Q: The target is a CarD-like/TRCF RNAP-interacting domain-containing protein from Bacillota.

Target sequence: MFEKGEYVICGNNGICCVMDITTLHIPGVDQKRAYYLLRPVYQPASTVYVPVDTEKSSLRRALSQTEAKELIKAIPSISLIPLANEKTLERTYKEYMHQGTCEALVSLIKTIYLRKEKRISKGYKVTAVDSRYFKQAEDFLYGELSIALSLSKDEVRAYITDSLDRHPFS

Starting binder: QSVTEEVKKSYAEAEKRGVTRFLVFMVDDIIRIAPALSEEEREQYLDRFGDDGKEFTYEEFLEWLEKGQQ

The predicted pose of the binder on its target:
């Protein structure tokens, strides 16, 4: 369903460009199975192959420019993650990262930002779990938005600030 | 074959950069082939895609590719 030149999100591979549809001749792979050949935009030395015939979609189309602008305007209204306790925290973060929609990533970023501020105000360090998931979620979100808006990742942050007339995730 | 050509392109670029290690991740039928230019880059791949990726030297990788050819 995707064509050469389209931008897609491929799970934890992030934003990729569809380069071709091909077969693979490597050990352990059905040589007749068709794969999308993807190039991760921000790790272009890598190649990623995703089965065309997968029963479960591992790909979604990246946001259009219009959709990205609409998402950004909606950031203040996107809900925080309802967290129960520290023991379930990382599992919940994994679930949001797996869902991987921009809305899910925004929820994750907003939630961790608030937790970070609260911990710092009490004299504590940001937890390793919060640090790791915040970085991953930002990389994915800003990576996708950078392509949708034709901006650098740094320029995306400025664009969001200007569009909201305030700090992006406060 | 187009897979072999695309892999050869990737490795030609990697060779110019001095890559000595290649990581192959196969998770949920998704395959990632990632040349690593440094220990830091290698660790980033393992952290992001799992520490069970298959790691090859250049020569091992070429041998592995040959096993996949008919």
């Amino acid at each position: 369903m995707f064509e050469k030149g389209e931008y897609v999100i491929c799970g934890n591979n992030g934003i990729c460009c569809v380069m071709d549809i091909t077969t693979l001749h490597i050990p352990g792979v059905d040589q007749k199975r068709a794969y999308y050949l993807l190039r991760p935009v921000y790790q272009p030395a890598s190649t990623v192959y995703v089965p065309v015939d997968t029963e479960k979609s591992s790909l979604r189309r990246a946001l259009s420019q219009t959709e990205a602008k609409e998402l950004i305007k909606a950031i203040p209204s996107i809900s925080l993650i309802p967290l129960a306790n520290e023991k379930t925290l990382e599992r919940t973060y994994k679930e949001y990262m797996h869902q991987g929609t921009c809305e899910a990533l925004v929820s994750l970023i907003k939630t961790i930002y608030l937790r970070k501020e609260k911990r710092i105000s009490k004299g504590y360090k940001v937890t390793a779990v919060d640090s790791r998931y915040f970085k991953q979620a930002e990389d994915f979100l800003y990576g996708e938005l950078s392509i949708a808006l034709s901006l650098s990742k740094d320029e995306v942050r400025a664009y969001i600030t200007d569009s909201l007339d305030r700090h992006p995730f406060s | 074959q187009s897979v072999t050509e695309e892999v050869k392109k990737s490795y030609a670029e990697a060779e110019k950069r001095g890559v000595t290690r290649f990581l192959v991740f196969m998770v949920d039928d998704i395959i990632r082939i990632a040349p690593a230019l440094s220990e830091e880059e290698r660790e980033q791949y393992l952290d992001r895609f799992g520490d069970d990726g298959k790691e090859f030297t250049y020569e091992e990788f070429l041998e592995w590719l040959e096993k996949g050819q008919q």

All structures and binding effects here come from computation, not measurement.

In the first step, what is the impact of P35V+W64A on binding strength?

A: Predicted binding strength drops sharply. Binder V35 keeps proline's contact with target A45 and adds a backbone hydrogen bond to target S46. However, binder W64 lay against target I26 and P27, and alanine only grazes P27. Losing that large hydrophobic cover is the likelier cause. The starting design remains the running best.

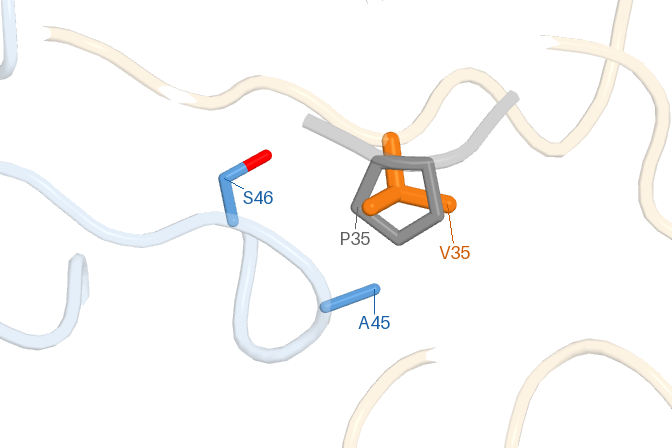
P35V beside target A45 and S46, with the old side chain gray, the new one orange and target residues blue. In every panel, a dashed line is a polar contact in that particular model; the description keeps to bonds found in a majority of the models.

Q: Any binding penalty from Q1H+G68A?

A: None is predicted, and no bonus either. Binder H1 reaches target L37, and binder A68 rests on target H25, I26 and P27, which glycine only brushed. Meanwhile, binder V3 loses target L24 and binder E6 loses target L37, so gains and losses may cancel. Neither substitution is kept.

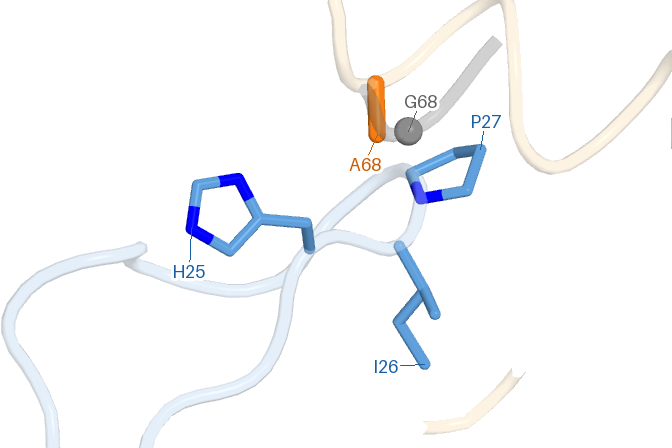
G68A beside target H25, I26 and P27.

Q: Good or bad for binding: S10L+G68A?

A: Neither, by the prediction, so the pair is set aside. Binder L10 gives up serine's hydrogen bond to the target A45 backbone and only skims that region. Binder A68 again meets the target's H25 to P27 loop and adds a backbone hydrogen bond to target Q31, while binder R48 loses its backbone bond to target N12.

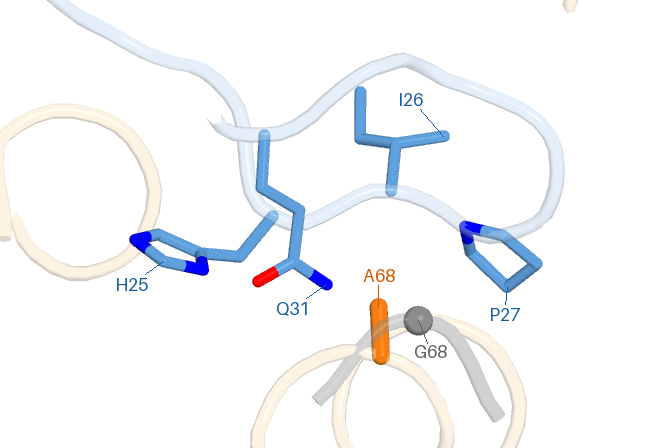
G68A with target H25, I26, P27 and Q31.

Q: Is K9R+S10L bad news for binding?

A: No, it's predicted to be good news. Binder K9 had no steady contact, whereas arginine hydrogen-bonds to the target P44 backbone and lies against target R39 despite their like charges. Binder L10 trades serine's hydrogen bond for a fit against target A45, S46 and T47. Binder V3 gains target I26 and binder E6 bonds to target T47, although binder R32 loses its bonds to target Q43 and S46.

Arginines can stack their flat ends, and that may help seat the first helix, but neither substitution is tested alone. Both enter the running best.

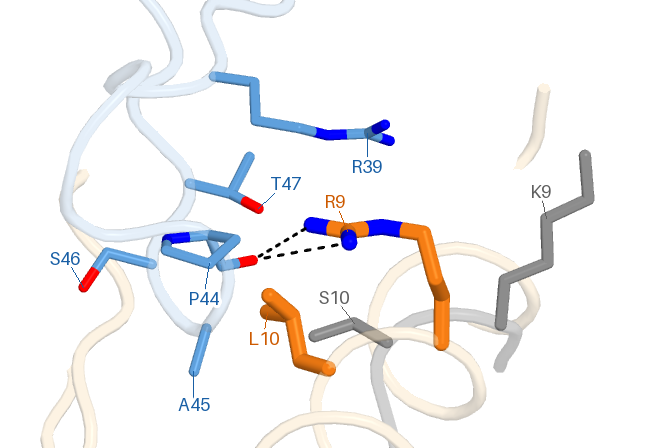
K9R+S10L with target R39 and P44 through T47.

Q: How does E13L+D29G+P35V+G68A affect binding strength?

A: Predicted binding strength increases. Binder V35 forms a backbone-to-backbone hydrogen bond with target A45, extending the pairing between binder and target strands; valine has the amide hydrogen that proline lacks. Binder A68 settles onto target H25, I26 and P27, and binder I31 gains target V29 and Y35.

These gains apparently outweigh the loss of binder D29's salt bridge to target R33 and most of binder E13's contact with target P44 and A45. All four substitutions carry forward, and none can take sole credit.

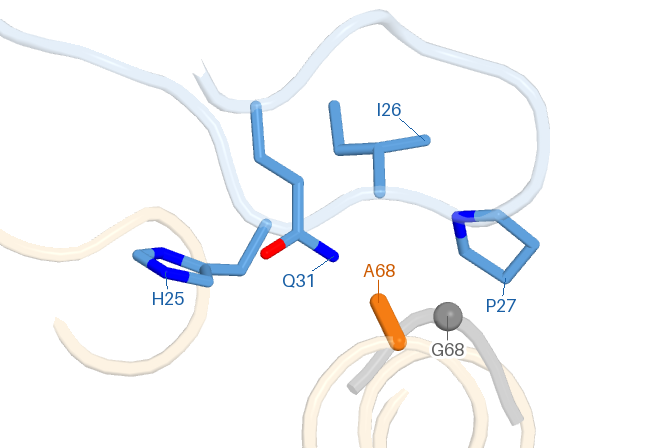
G68A near target H25, I26, P27 and Q31.

Q: Does V3H+E6W carry a binding penalty?

A: Yes, a large predicted penalty, so it is dropped. Binder V3 sat against target L24 and I26, while the more polar histidine finds no steady partner. Tryptophan forfeits binder E6's salt bridge with target R39 and hydrogen bond to target T47, hardly touching the target in return. Either loss could loosen the first helix's hold.

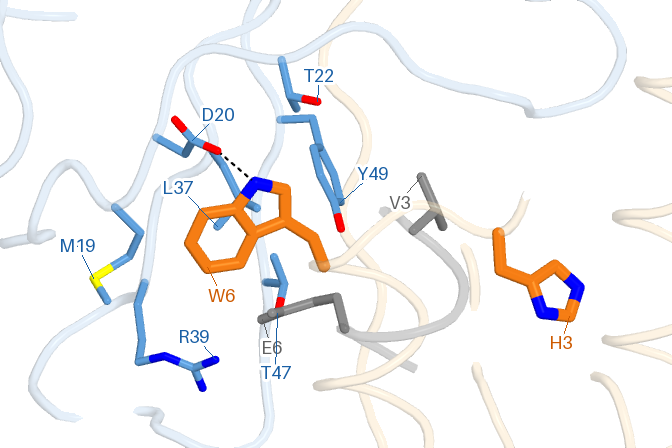
V3H+E6W with target T22, L37, R39, T47 and Y49.

Q: Is V3I+Y45N good or bad for binding?

A: Neither good nor bad, as modelled. Binder I3 retains target L24 and I26 and adds target Y49, though binder I31 loses side-chain contact with target V29 and Y49. Binder Y45 was only marginally involved, so asparagine's lack of contact probably costs little. The running best stands.

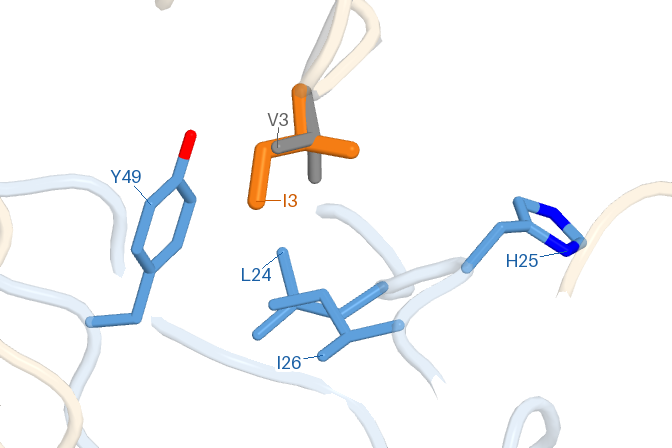
V3I with target L24, H25, I26 and Y49.

Q: Would R9D+I33Y be bad news for the binder?

A: Yes, very bad news for predicted binding. Binder Y33 keeps the backbone pairing with target T47 and adds packing and a hydrogen bond at target Y49. Binder D9, however, loses arginine's contact with target R39. An opposite charge looks attractive there, but aspartate may be too short to use it. The tyrosine could also share the blame, and neither is kept.

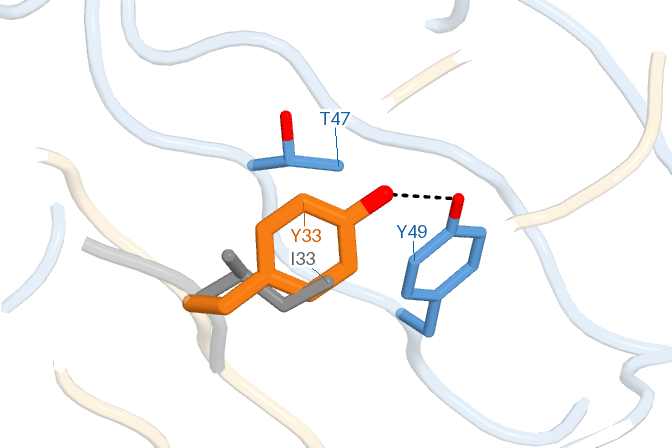
I33Y beside target T47 and Y49.

Q: What does I30F+I31T do to binding strength?

A: Computed binding strength falls steeply, and the pair is discarded. Binder F30 extends from target V50 to P51 and S58. Binder T31 preserves the backbone bond to target Y49, but exchanges isoleucine's packing against target I26, V29, Y35 and Y49 for contact with L24. A small polar side chain probably fills this hydrophobic patch poorly.

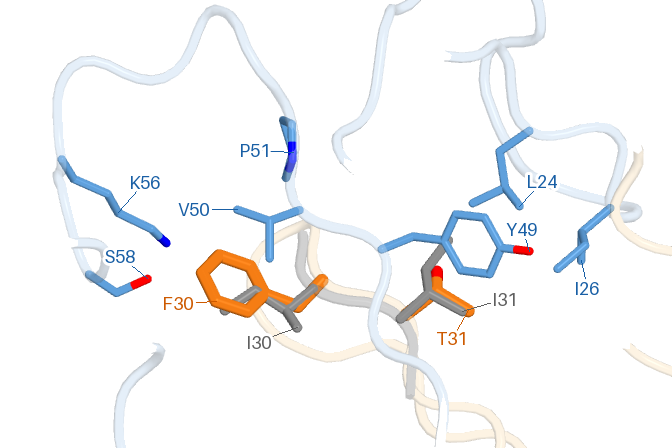
I30F+I31T with target L24, I26, Y49, V50, P51 and S58.

Q: Any cost to binding from V35I+Y45F+R48E+L65G?

A: Yes, a heavy one is predicted. Binder I35 keeps its backbone bond to target A45, and binder F45 loses only fleeting contacts. But binder E48 lets go of target N12, binder G65 loses leucine's contact with target I26, and binder V3 comes off target L24 and I26. The damage may come from several sites, and nothing carries forward.

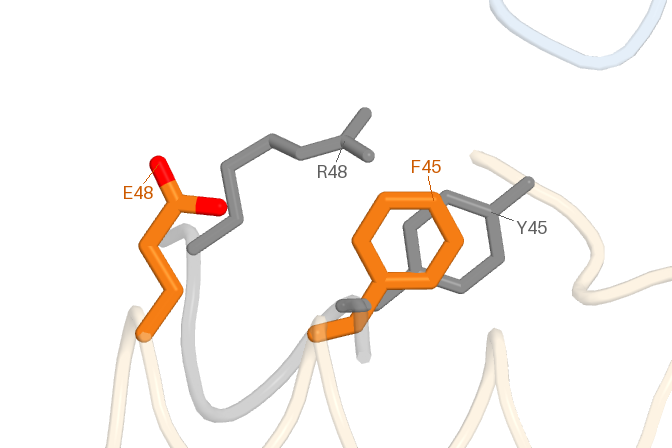
R48E and Y45F, with the old binder laid onto the new pose and no target residue close enough to draw.

Q: Good or bad for binding: Q1H+A34S?

A: Neither, in the prediction. Binder H1 keeps a backbone bond to target D20 and swaps glutamine's hydrogen bond to target R39 for contact with L37. Binder S34 adds a hydrogen bond to target S46, which alanine scarcely reached. Such a bond may merely replace one to water. The running best is unchanged.

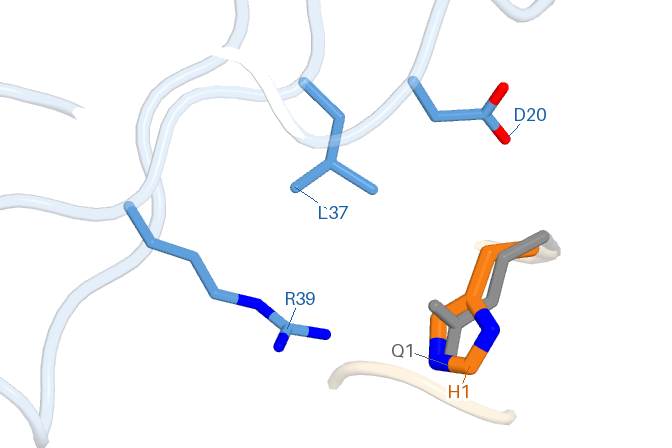
Q1H with target D20, L37 and R39.

Q: Is V3R+E6T+L13I+R48Q bad news for binding?

A: Yes, predicted binding is weaker, so the set is dropped. Binder R3 touches target H25 instead of the hydrophobic L24 and I26. Binder T6 hydrogen-bonds to target Y49 but cannot replace the salt bridge to target R39. Binder I13 gains target A45 and binder Q48 still bonds to target N12, which points to positions 3 and 6 as the likelier problems.

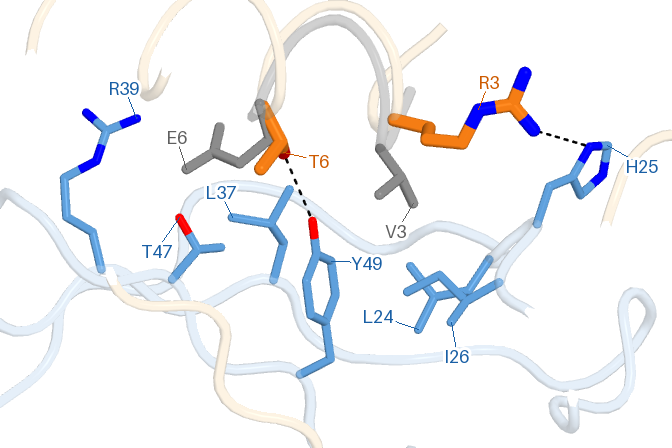
V3R and E6T with target L24, H25, I26, R39, T47 and Y49.

Q: What is the impact of L10F+I31L+A34V+V35A?

A: Predicted binding strength decreases. Binder F10 adds target T47, binder V34 leans on target S46, and binder A35 retains the backbone bond to target A45. Binder L31 keeps target I26 and Y49 but misses V29 and Y35, suggesting that shape matters here as well as hydrophobicity. This step cannot separate the four effects, and none of the substitutions is kept.

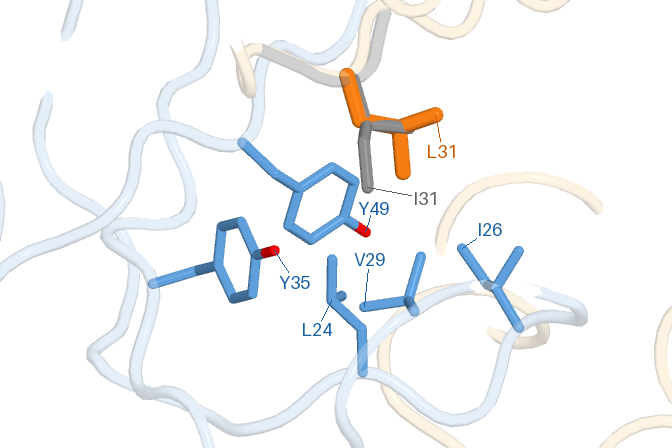
I31L among target L24, I26, V29, Y35 and Y49.

Q: Any binding penalty from R9E+L10N?

A: Yes, a severe one is expected. Binder E9 loses target R39, just as aspartate did, so a longer acid is no remedy. Binder N10 gives up leucine's fit against target A45 and S46, and the backbone bond from binder V35 to target A45 disappears too. The helix contacts may help support the strand pairing. The running best keeps R9 and L10.

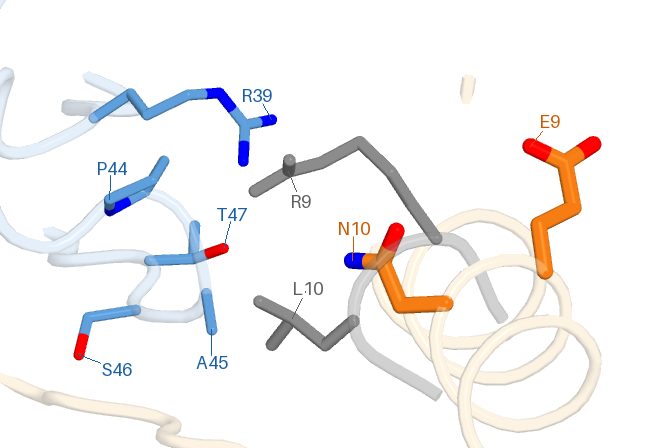
R9E+L10N with target R39 and P44 through T47.

Q: Is M26L+R48S good or bad for binding?

A: Neither, as computed, and it is not adopted. Binder position 26 stays at the fringe, near target V29. Binder S48 loses arginine's packing against target N12 but keeps the backbone hydrogen bond, so the long charged side chain appears dispensable.

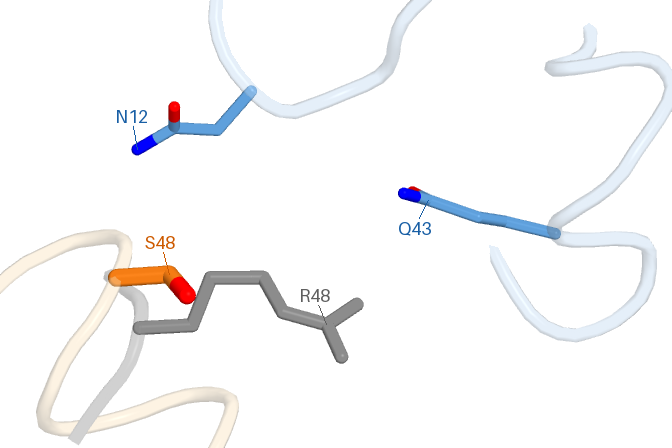
R48S near target N12 and Q43.

Q: Does L10Q+I33Q spell bad news for binding?

A: Yes, the prediction is far worse, and the running best stands. Binder L10 had covered target A45 and S46, and binder I33 had paired with the target T47 backbone. The variant cannot be placed reliably on the target, so no new contacts explain the result. Replacing both hydrophobic residues with polar ones might disturb the interface or the binder's own fold.

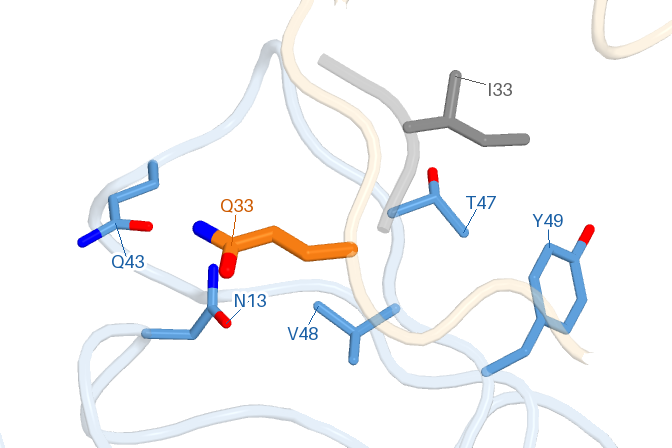
I33Q, with the variant laid onto the earlier design's pose, near target N13, Q43, T47, V48 and Y49.

Q: How does binding strength respond to V3L+I30L+I31V+W64Q?

A: It decreases greatly in the prediction. Binder L3 adds target Y49 and binder L30 adds target V48. The shorter binder V31 touches target L24 and I26 but loses side-chain contact with V29, Y35 and Y49, while binder Q64 gives up tryptophan's cover of target I26 and P27. These losses echo earlier steps and plausibly dominate. The set is discarded.

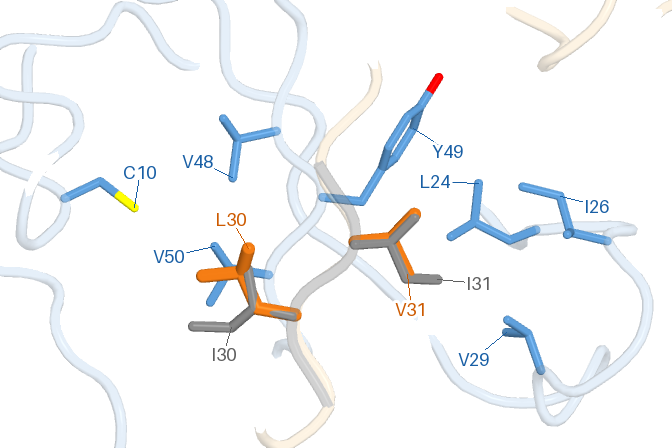
I30L and I31V with target L24, I26, V29, V48, Y49 and V50.

Q: Any penalty from L13Q+V35R+F49H+A68G?

A: None in predicted binding, and no bonus either. Binder Q13 stays peripheral, and binder R35 preserves the backbone bond to target A45. Binder H49 loses most of phenylalanine's contact with target N12 and N13. Binder G68 leaves the target's H25 to P27 loop but still bonds to target Q31. The lost contacts seem secondary, and the running best stays.

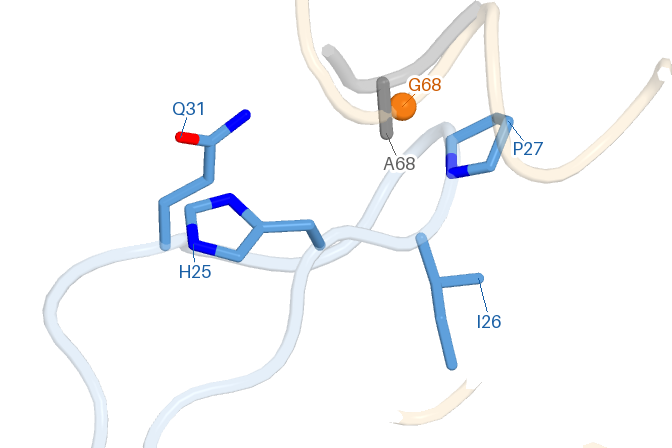
A68G beside target H25, I26, P27 and Q31.

Q: Good or bad for binding: L10Y+I31Y+R32H+R48H?

A: Very bad, by the prediction. Binder Y10 adds hydrogen bonds to target S46 and T47, and binder Y31 still occupies the hydrophobic patch, trading side-chain contact with target Y49 for L24. Binder H32 loses the hydrogen bond to target N13, and binder H48 nearly leaves target N12. Those losses, or crowding by the tyrosines, may outweigh the new bonds. None is kept.

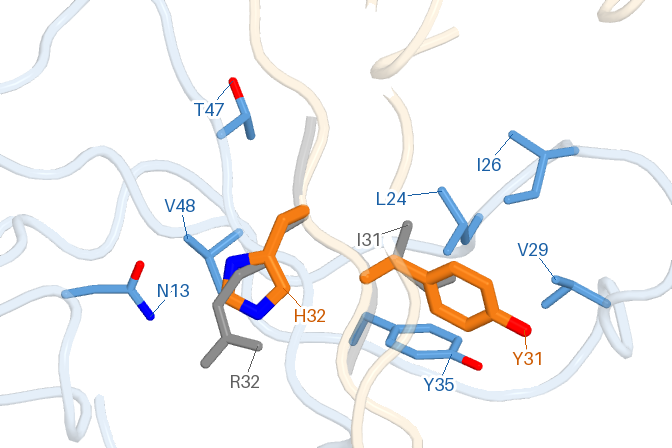
I31Y and R32H with target N13, L24, I26, V29, Y35 and V48.

Q: Which design comes out best overall?

A: The one carrying K9R+S10L+E13L+D29G+P35V+G68A. Its predicted binding is far better than the start's, and its interface is modelled with confidence.

Final binder: QSVTEEVKRLYALAEKRGVTRFLVFMVDGIIRIAVALSEEEREQYLDRFGDDGKEFTYEEFLEWLEKAQQ

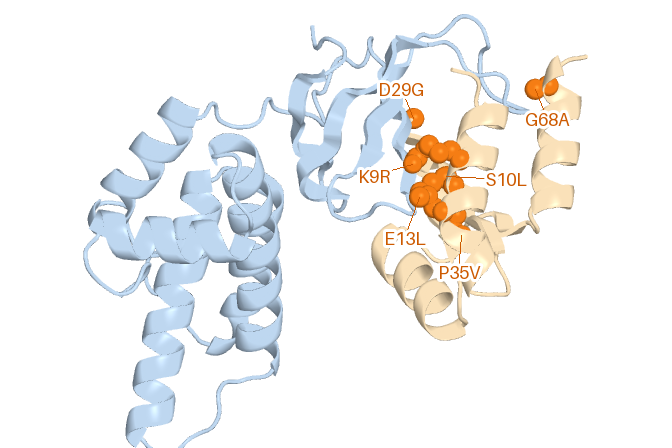
The final complex, with the target pale blue, the binder pale orange and side chains that differ from the start as orange spheres.

Q: What does this target want from a binder?

A: The predictions favor a binder strand whose positions 31, 33 and 35 pair with the backbone of target Y49, T47 and A45. Isoleucine is preferred at binder 31, against target I26, V29, Y35 and Y49, and at binder 33. Binder 35 keeps its backbone bond with several residues other than proline, and binder R32 adds a hydrogen bond to target N13.

Around that strand, they favor valine or isoleucine at binder 3 for target L24 and I26, glutamate at binder 6 and arginine at binder 9 for target R39, leucine at binder 10 for target A45 and S46, and tryptophan at binder 64 for target I26 and P27.

In the binder, they disfavor acids at 9, polar replacements at 3, 10 or 33, reshaping 31, and losing E6 or W64. Because the substitutions come in groups, these preferences are inferences, but extra contacts elsewhere repeatedly fail to make up for losing the central ones.